# Side-chain replacements in a minibinder for a Rieske protein

The target was a Rieske (2Fe-2S) protein from Pseudonocardiaceae.

Target sequence: MRQETNCVLRKSGRAMQEHTDGTAVPVAHEAELPQPGSFVTVDVAGAPLLVVRQDDGSIAVLSNVCRHRGARVELQPSGRRKMFSCPYHRWCYGRDGGIRSMPFDDGFIGVDRVDRSLLHRASTVRHGIVWTTTEPGTELDLDTDALAALDSTTLLHTSRTQLDHTLDDARATLPDGTSVNGLHITDSGSHLEVRTLWASGLRGETSELALWILVPAGAPATDHDAAEARWRSLTA

Starting binder sequence: SDDKRNSFPAELEMRNPETGEMEVFYFRVNAFTLEILEILAPDGSPMTLEEWNELLDRRGFEPVGPSPDPDIVFEYRRKPR

A model of the two together, with the target as the first chain:
Amino acid sequence: MRQETNCVLRKSGRAMQEHTDGTAVPVAHEAELPQPGSFVTVDVAGAPLLVVRQDDGSIAVLSNVCRHRGARVELQPSGRRKMFSCPYHRWCYGRDGGIRSMPFDDGFIGVDRVDRSLLHRASTVRHGIVWTTTEPGTELDLDTDALAALDSTTLLHTSRTQLDHTLDDARATLPDGTSVNGLHITDSGSHLEVRTLWASGLRGETSELALWILVPAGAPATDHDAAEARWRSLTA
Amino acid sequence: SDDKRNSFPAELEMRNPETGEMEVFYFRVNAFTLEILEILAPDGSPMTLEEWNELLDRRGFEPVGPSPDPDIVFEYRRKPR
């Protein structure tokens, strides 16, 4: 009789995919990535992600996990790069996550020649939001009517903050709004405040808050001023 | 600079041979060295590395090592009979 199979210590980024399988997950606003090589790093439900604008205008969502020893490849929250270099052993990846250089470790690499490029997630842009799924080509189950409020808006500000609150406590502090496809949308009259919240920390003791301030196209200067003042109040 | 930024969460599923139920253990792992920095039992209580190694041994597992699969930190195998 065969014994039970091996067990493995698995990075929790896979657990997020299994947890949200079949569900589109919002990870960024596309305007955060204005040029080829523009990037943001995000932690979504325990998965460290690197979101990068490509030369052809598409957006890739990559695992921000070095294929050498699992360090985060990019530590800055945002910026622009030609290549991404892991800070520990200087493994380098192109904007598409393709492995380009593996210094200081040739002996280990020579034994195992499998592709060491960063892992890709399926991604699509809808309503100005970058969505990721666990399976390529999966139709997104998005509430188009509710998300239409995001159409014809301009991104004014963004922030990503770790809160010293559990997910449940952080959710209790959200302003009134509509929850749709992992976004919490608050209409302040002059602008929209779009938030995501994800549990973080080994015991779920913290939360990751993303905030986007969106102003309708053609909005008057007073609406822009109100959005700016709200932003300063939220980030002061 | 910050240990939190240089570590990542991981988990391991294992069947409890006494109850037959699947248990999940939670880990924080140094991203550079792959050292286990913190372990939580399924009930959320902390475990030492020594307690973890003793549990693995009692359940008939031995370490294999790092994996070529980028999502797997470490593999364990059943001890041969």
């Amino acid at each position: 009789m065969r014994q039970e199979t091996n067990c493995v210590l698995r990075k929790s980024g896979r657990a997020m995919q299994e947890h949200t399988d079949g569900t589109a997950v919002p990870v960024a606003h596309e305007a955060e990535l204005p040029q080829p090589g523009s990037f943001v790093t995000v932690d979504v439900a325990g998965a460290p992600l690197l979101v990068v604008r490509q030369d052809d205008g598409s957006i890739a969502v990559l695992s921000n996990v070095c294929r050498h020893r699992g360090a985060r490849v990019e530590l800055q929250p945002s910026g622009r790069r030609k290549m991404f270099s892991c800070p520990y052993h200087r493994w380098c990846y192109g904007r598409d996550g393709g492995i380009r250089s593996m210094p200081f470790d040739d002996g280990f690499i020579g034994v195992d020649r499998v592709d060491r490029s960063l892992l890709h997630r399926a991604s699509t842009v809808r309503h100005g939001i970058v969505w990721t799924t666990t399976e390529p080509g999966t139709e997104l189950d998005l509430d188009t009517d509710a998300l239409a409020a995001l159409d014809s808006t301009t991104l004014l500000h963004t922030s990503r903050t770790q809160l010293d609150h559990t997910l449940d406590d952080a959710r209790a502090t959200l302003p009134d709004g509509t929850s749709v496809n992992g976004l919490h949308i608050t209409d302040s009259g002059s602008h929209l405040e779009v938030r995501t919240l994800w549990a973080s920390g080994l015991r779920g003791e913290t939360s990751e808050l993303a905030l986007w301030i969106l102003v309708p196209a053609g909005a008057p200067a007073t609406d822009h001023d109100a959005a700016e003042a709200r932003w300063r109040s939220l980030t002061a | 600079s910050d240990d939190k930024r240089n570590s990542f969460p991981a988990e391991l599923e294992m069947r409890n041979p006494e109850t037959g139920e699947m248990e999940v253990f939670y880990f924080r792992v140094n991203a550079f060295t792959l050292e286990i920095l913190e372990i939580l039992a399924p009930d959320g209580s902390p475990m030492t590395l020594e307690e973890w190694n003793e549990l693995l041994d009692r359940r008939g597992f031995e370490p294999v090592g790092p994996s070529p699969d980028p999502d797997i930190v470490f593999e364990y195998r059943r001890k041969p009979r």

Every structure and binding outcome described here was computed, and none was measured.

## The first helix and other scattered sites

The first round gave the binder tyrosine in place of Lys4, in its first helix, and lysine in place of Glu13, in its first strand. The starting design had no reliable pose, so neither old residue had assignable contacts. In our computational screen, the pair was predicted to strengthen binding greatly, and this became the working design. Tyr4 lay against target Ser200, Gly201 and Leu202, while Lys13 sat near the similarly charged target Arg14. The ring looked the likelier contributor, although the replacements were not separated.

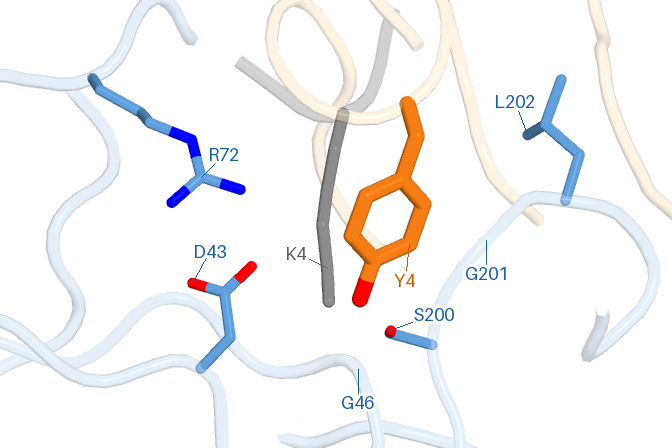
Tyrosine in place of Lys4 near target Ser200, Gly201 and Leu202, with the old binder laid onto the new pose and, as in all close-ups, the old side chain gray, the new one orange and target residues blue. Only one of the repeated predictions is pictured each time, with dashes for its possible hydrogen bonds; the text goes by what most predictions agree on, which may be fewer bonds.

Round two tried arginine in place of Phe61, a strand residue resting on target Cys7, and leucine in place of Pro68, a loop residue grazing target Gly107, Phe108 and Ile109. For this binder, predicted association was strongly disfavored relative to the working design, and no dependable pose remained. Charge at a nonpolar contact or a loosened loop could have been responsible.

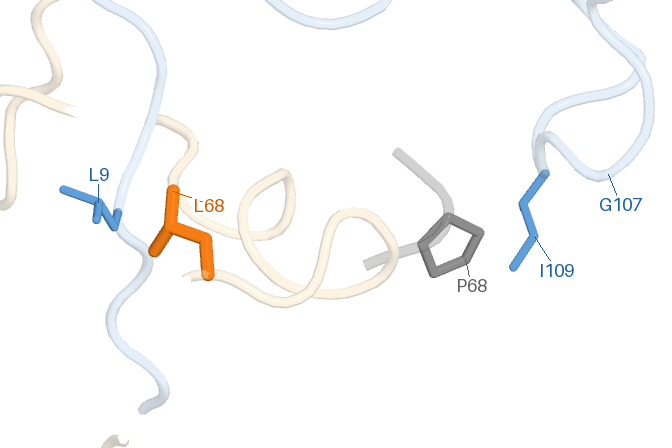
Leucine in place of Pro68, laid onto the earlier pose beside target Gly107 and Ile109.

Round three put asparagine in place of the binder's Asp43, a loop residue with no lasting target contact. Set against the working design, the variant was predicted to be an equivalent binder and was not kept. Asn43 only brushed target Met16, suggesting that charge mattered little here.

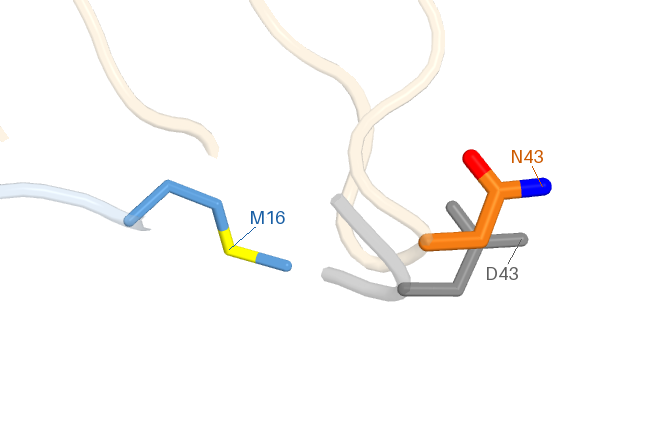
Asparagine in place of binder Asp43, with target Met16.

Round four tested tyrosine in place of Arg5. This helix residue formed a salt bridge with target Asp43 and a backbone hydrogen bond to target Arg72, whose positive charge lay near its own. Predicted binding was steady, and the working design stood. Tyr5 retained the backbone bond and hydrogen-bonded to target Gln162 and Glu208, while binder Glu75 gained a hydrogen bond to target Asn6. These gains and the relief of repulsion may have just offset the lost salt bridge.

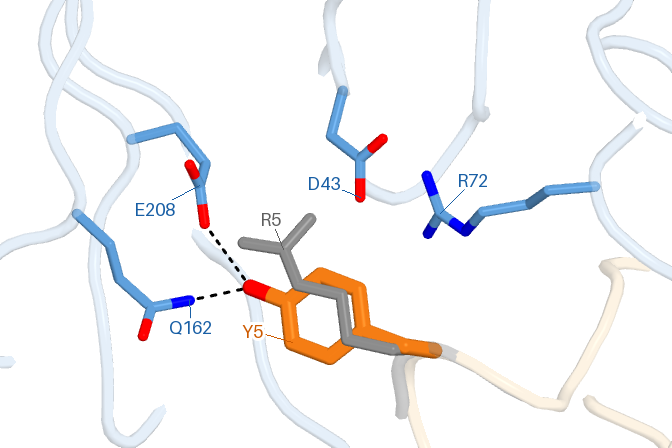
Tyrosine in place of Arg5, with target Asp43, Arg72, Gln162 and Glu208.

## The strands along the target's N-terminal segment

Round five placed phenylalanine in place of Tyr26, which lay in the second strand against target Met16 and His19. As a result, predicted affinity increased, and Phe26 joined the working design. The ring kept Met16 but left His19, and binder Lys13 was no longer close to target Arg14 in this model. A ring without a hydroxyl may have better suited the nonpolar methionine.

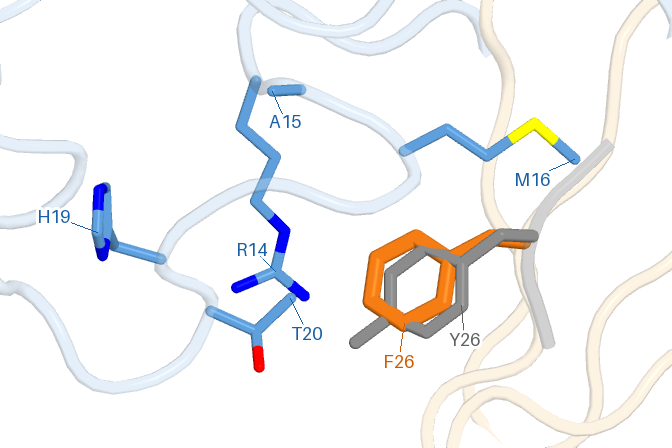
Phenylalanine in place of Tyr26, with target Met16 and His19.

Round six combined lysine in place of Glu11 with glutamate in place of Phe26, the partner of target Met16. In the first strand, Glu11 paired its backbone with target Arg10, touched and hydrogen-bonded to Ser12, and formed a salt bridge with Arg14. The screen predicted much weaker binding, with no credible pose. Either change was a plausible cause, since one turned attraction into repulsion and the other set a charge against methionine.

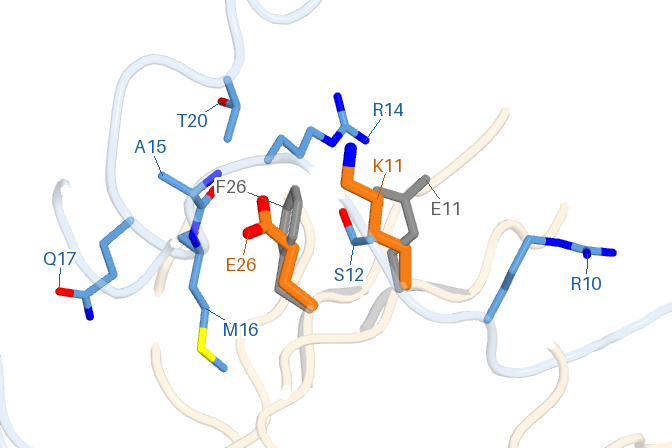
Lysine in place of Glu11 and glutamate in place of Phe26, laid onto the earlier pose near target Arg10, Ser12, Arg14 and Met16.

Round seven returned to tyrosine in place of Arg5, still beside target Arg72, and added glutamine in place of Phe74, whose backbone in the fifth strand paired with target Leu9. Predicted association was favored over the working design, and both replacements were carried forward. Tyr5 kept its backbone bond to Arg72 and lay against that residue, Gln74 preserved the strand pairing, and binder Glu75 settled against target Asn6. The earlier neutral result for Tyr5 hinted that Gln74 or the combination mattered, but that test had preceded Phe26.

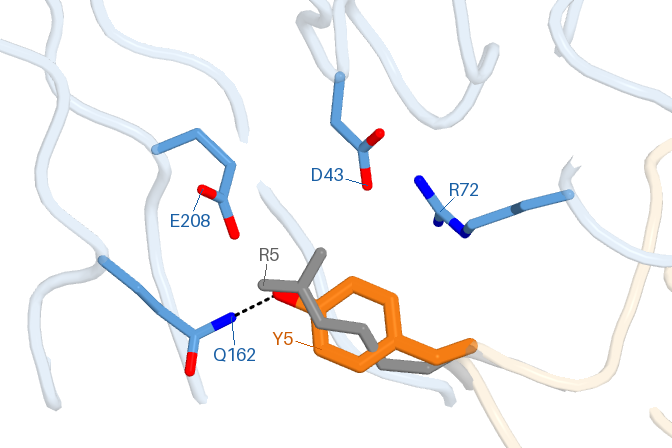
Tyrosine in place of Arg5, shown with target Arg72, Asp43, Gln162 and Glu208.

Round eight introduced leucine in place of Pro9 and tryptophan in place of Ala10. In the first strand, Pro9 paired its backbone with target Ser12 and touched Pro48, while Ala10 met target Leu9. The variant was predicted to be a far weaker binder than the working design and had no trustworthy pose. Tryptophan may have crowded the paired strands, or proline may have been needed to shape the backbone.

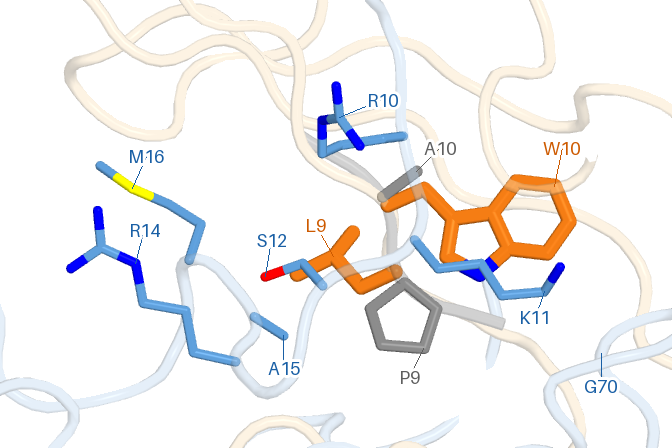
Leucine in place of Pro9 and tryptophan in place of Ala10, laid onto the earlier pose along target Arg10, Lys11 and Ser12.

Round nine used serine in place of Ala10, next to target Leu9, and glutamate in place of Leu12, which covered target Cys7, Val8 and Leu9. For this pair, predicted binding was much lower, and the pose became uncertain. Both changes brought polar groups to a nonpolar surface. Burying glutamate was probably the costlier, though neither was tested alone.

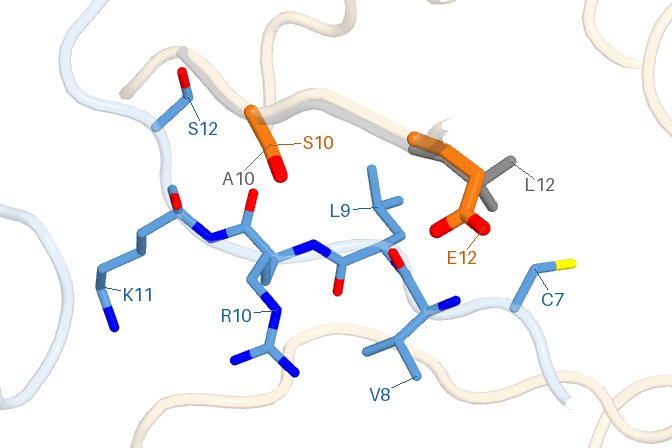
Glutamate in place of Leu12 and serine in place of Ala10, laid onto the earlier pose by target Cys7, Val8 and Leu9.

## The middle strands and the loops

Round ten put leucine in place of Glu38, a third-strand residue in only glancing contact with target Leu202. Predicted affinity rose as a result, and Leu38 entered the working design. The contact stayed marginal, and binder Arg28 came near the similarly charged target Arg72, so the contacts did not explain the gain. Leucine's preference for strands may have helped the binder's own fold.

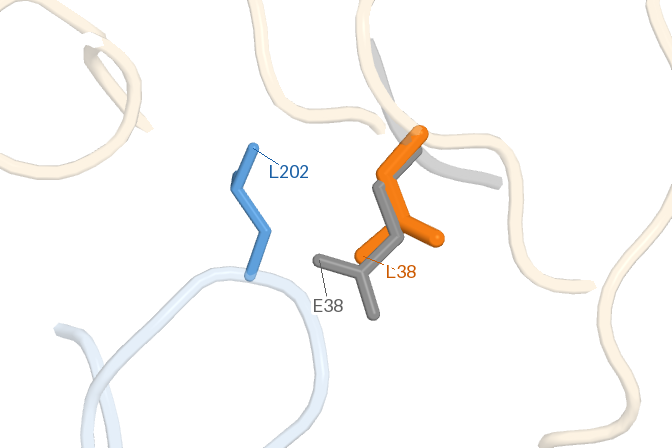
Leucine in place of Glu38, with target Leu202.

Round eleven paired tyrosine in place of Phe27, a second-strand residue on target Leu9, with leucine in place of Ala31, a loop residue against target Gly70 and Ala71. The screen predicted weaker binding, and the pair was dropped. Tyr27 kept Leu9, which binder Gln74 now also leaned on, but Leu31 retained only Ala71. Binder Tyr5 lost its backbone bond to target Arg72, and binder Phe8 and Phe32 parted from target Val65 and Ala71, respectively. The larger leucine may have pushed the surfaces apart, although a role for Tyr27 could not be excluded.

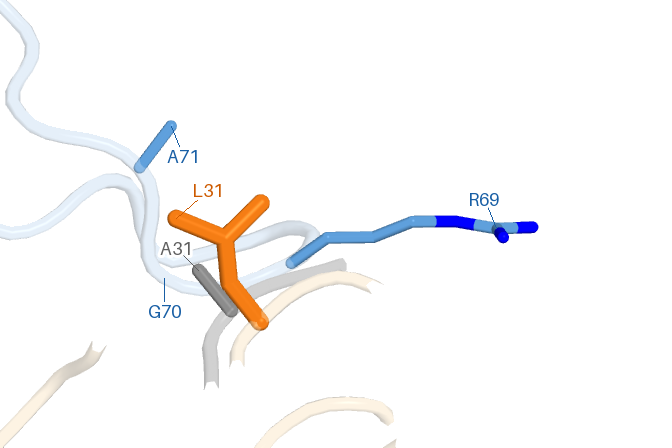
Leucine in place of Ala31, with target Arg69, Gly70 and Ala71.

Round twelve tried tyrosine in place of both Leu37, which rested on target Leu202 from the third strand, and Gln74, the backbone partner of target Leu9. Predicted association was disfavored relative to the working design. Both contacts survived, and Tyr74 added packing against Leu9, so no lost interaction accounted for the decline.

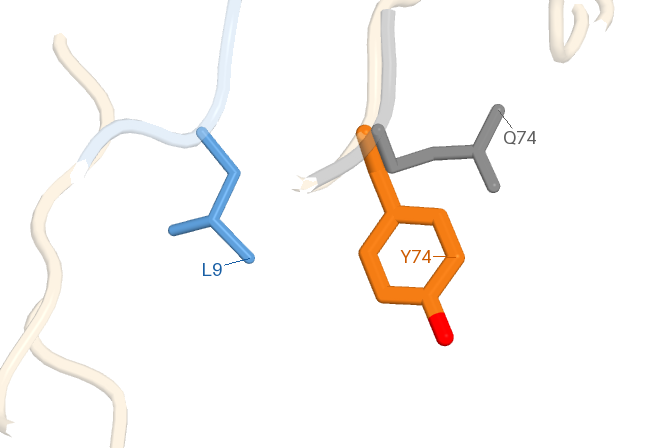
Tyrosine in place of Gln74, with target Leu9.

Round thirteen tested tyrosine in place of Asp71, a loop residue that paired its backbone with target Lys11 and formed a salt bridge with Arg67. The variant was predicted to be a weaker binder and was set aside. Tyr71 kept the backbone bond and lay against target Arg67 and Leu119, while binder Val73 reached target Arg10. However, the salt bridge was gone, as were the one between binder Asp69 and target Arg116 and the contact of binder Pro70 with target His68. Extra packing apparently could not replace charge pairing on this basic patch.

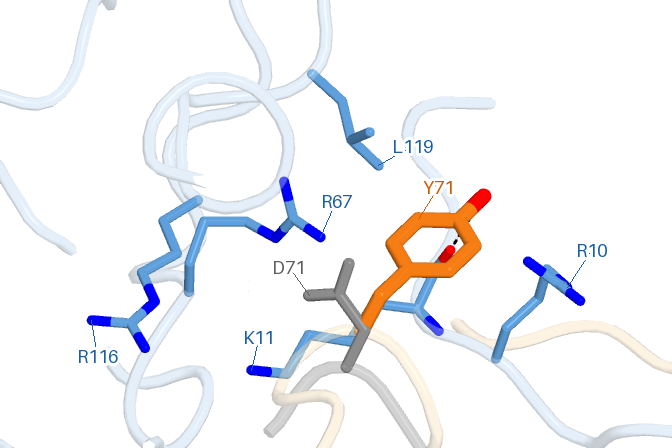
Tyrosine in place of Asp71, with target Lys11, Arg67, Arg116 and Leu119.

## The outer strands, the Pro70 loop and the helix

Round fourteen placed glutamate in place of Arg15, a first-strand residue without a consistent target partner. Predicted binding was steady, and Arg15 stayed. Glu15 found no regular partner either, which likely explained why reversing the charge mattered so little.

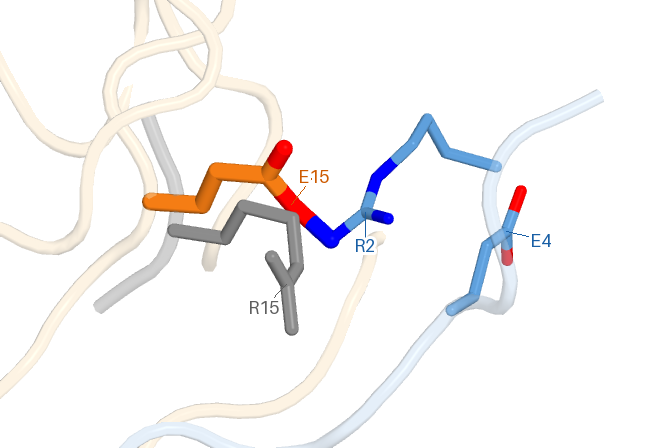
Glutamate in place of Arg15, with target Arg2 and Glu4.

Round fifteen combined aspartate in place of Pro70 with glutamate in place of Arg77. Pro70 made a backbone hydrogen bond to target Lys11 and nestled against His68, Phe108 and Arg116, whereas Arg77, in the fifth strand, only skimmed target Asn6. As a result of these replacements, predicted affinity fell sharply, and no convincing pose emerged. Losing the well-packed proline seemed the likelier cause, though it was not isolated.

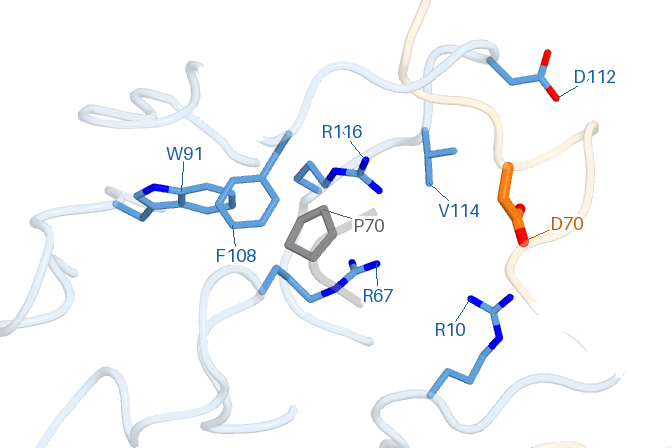
Aspartate in place of Pro70, laid onto the earlier pose near target Arg67, Phe108 and Arg116.

Round sixteen introduced leucine in place of Val73 and isoleucine in place of Gln74. Both old residues paired their backbones with target Leu9, and Val73 also packed against it. The screen predicted weaker binding, so neither was kept. The pairing persisted and Ile74 added contact with Leu9, but binder Pro70 lost target His68. Added bulk in the strand may have shifted the neighboring loop.

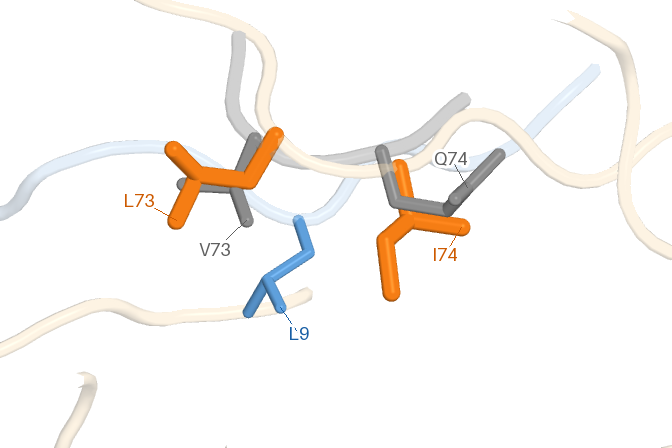
Isoleucine in place of Gln74 and leucine in place of Val73, with target Leu9.

Round seventeen put tyrosine in place of Ala10, the small side chain against target Leu9. Predicted association was heavily disfavored relative to the working design, and the binder could no longer be placed reliably. This single replacement suggested there was no room for a ring, consistent with the earlier tryptophan variant.

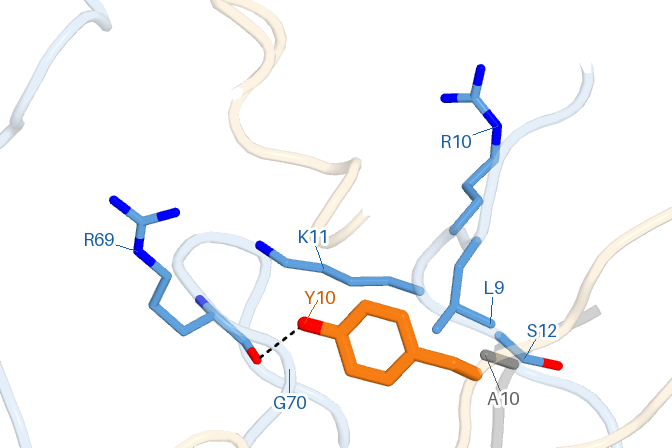
Tyrosine in place of Ala10, laid onto the earlier pose near target Leu9, Arg10, Lys11 and Gly70.

Round eighteen tried arginine in place of Tyr4, which hydrogen-bonded to target Asp43 and lay across Ser200, Gly201 and Leu202. Set against the working design, the variant was predicted to be a far weaker binder. Arg4 exchanged those contacts for a salt bridge with target Glu208 and a backbone bond to target Arg72, a bond that binder Tyr5 lost. The helix apparently shifted without its ring, echoing the unsettled start with lysine at this position.

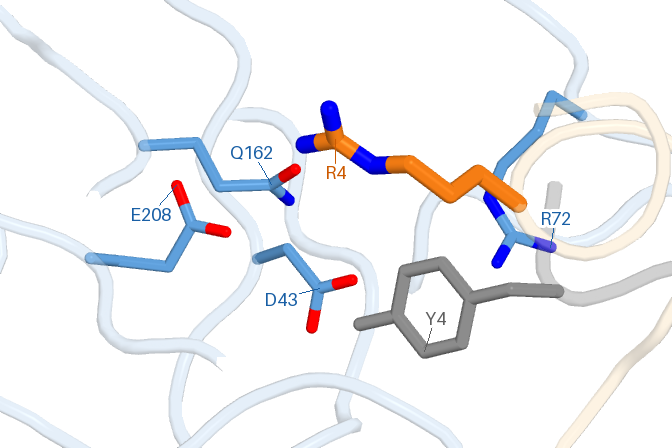
Arginine in place of Tyr4, with the old binder laid onto the new pose near target Asp43, Arg72, Gln162 and Glu208.

## The interface as a whole

The best design was the one from round ten, carrying Tyr4, Tyr5, Lys13, Phe26, Leu38 and Gln74. It had a confidently modelled interface and was predicted to bind far better than the start.

Final binder sequence: SDDYYNSFPAELKMRNPETGEMEVFFFRVNAFTLEILLILAPDGSPMTLEEWNELLDRRGFEPVGPSPDPDIVQEYRRKPR

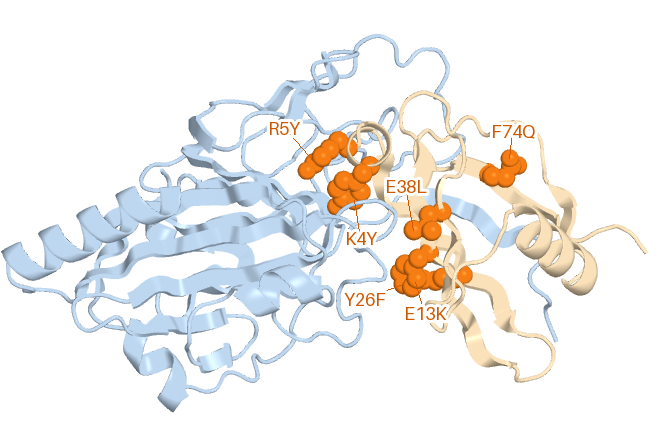
The whole final complex, with the target pale blue, the binder pale orange and side chains that differ from the start as orange spheres.

The predictions favored a binder that paired backbones with the target's Cys7 to Ser12 stretch, through binder positions 9, 11, 71, 73, 74 and 76. They favored nonpolar cover for target Cys7, Val8 and Leu9 from binder Leu12, Phe27, Phe61 and Val73, with a small alanine at position 10. The clearest side-chain preferences on the binder were tyrosine at 4 for target Ser200 to Leu202, phenylalanine at 26 for target Met16, and aspartate at 71 for target Arg67. Leucine at 38 also helped, for uncertain reasons.

Evidence from paired replacements more tentatively supported binder Glu11 opposite target Arg14, Ala31 against target Gly70 and Ala71, Pro70 against target His68 and Phe108, and a polar glutamine at binder position 74. Binder positions 15 and 43 tolerated the changes tried. The predictions argued against a basic residue at binder position 4, bulk at 10, charges on the nonpolar contacts, and giving up the salt bridges to the target's arginines for extra packing.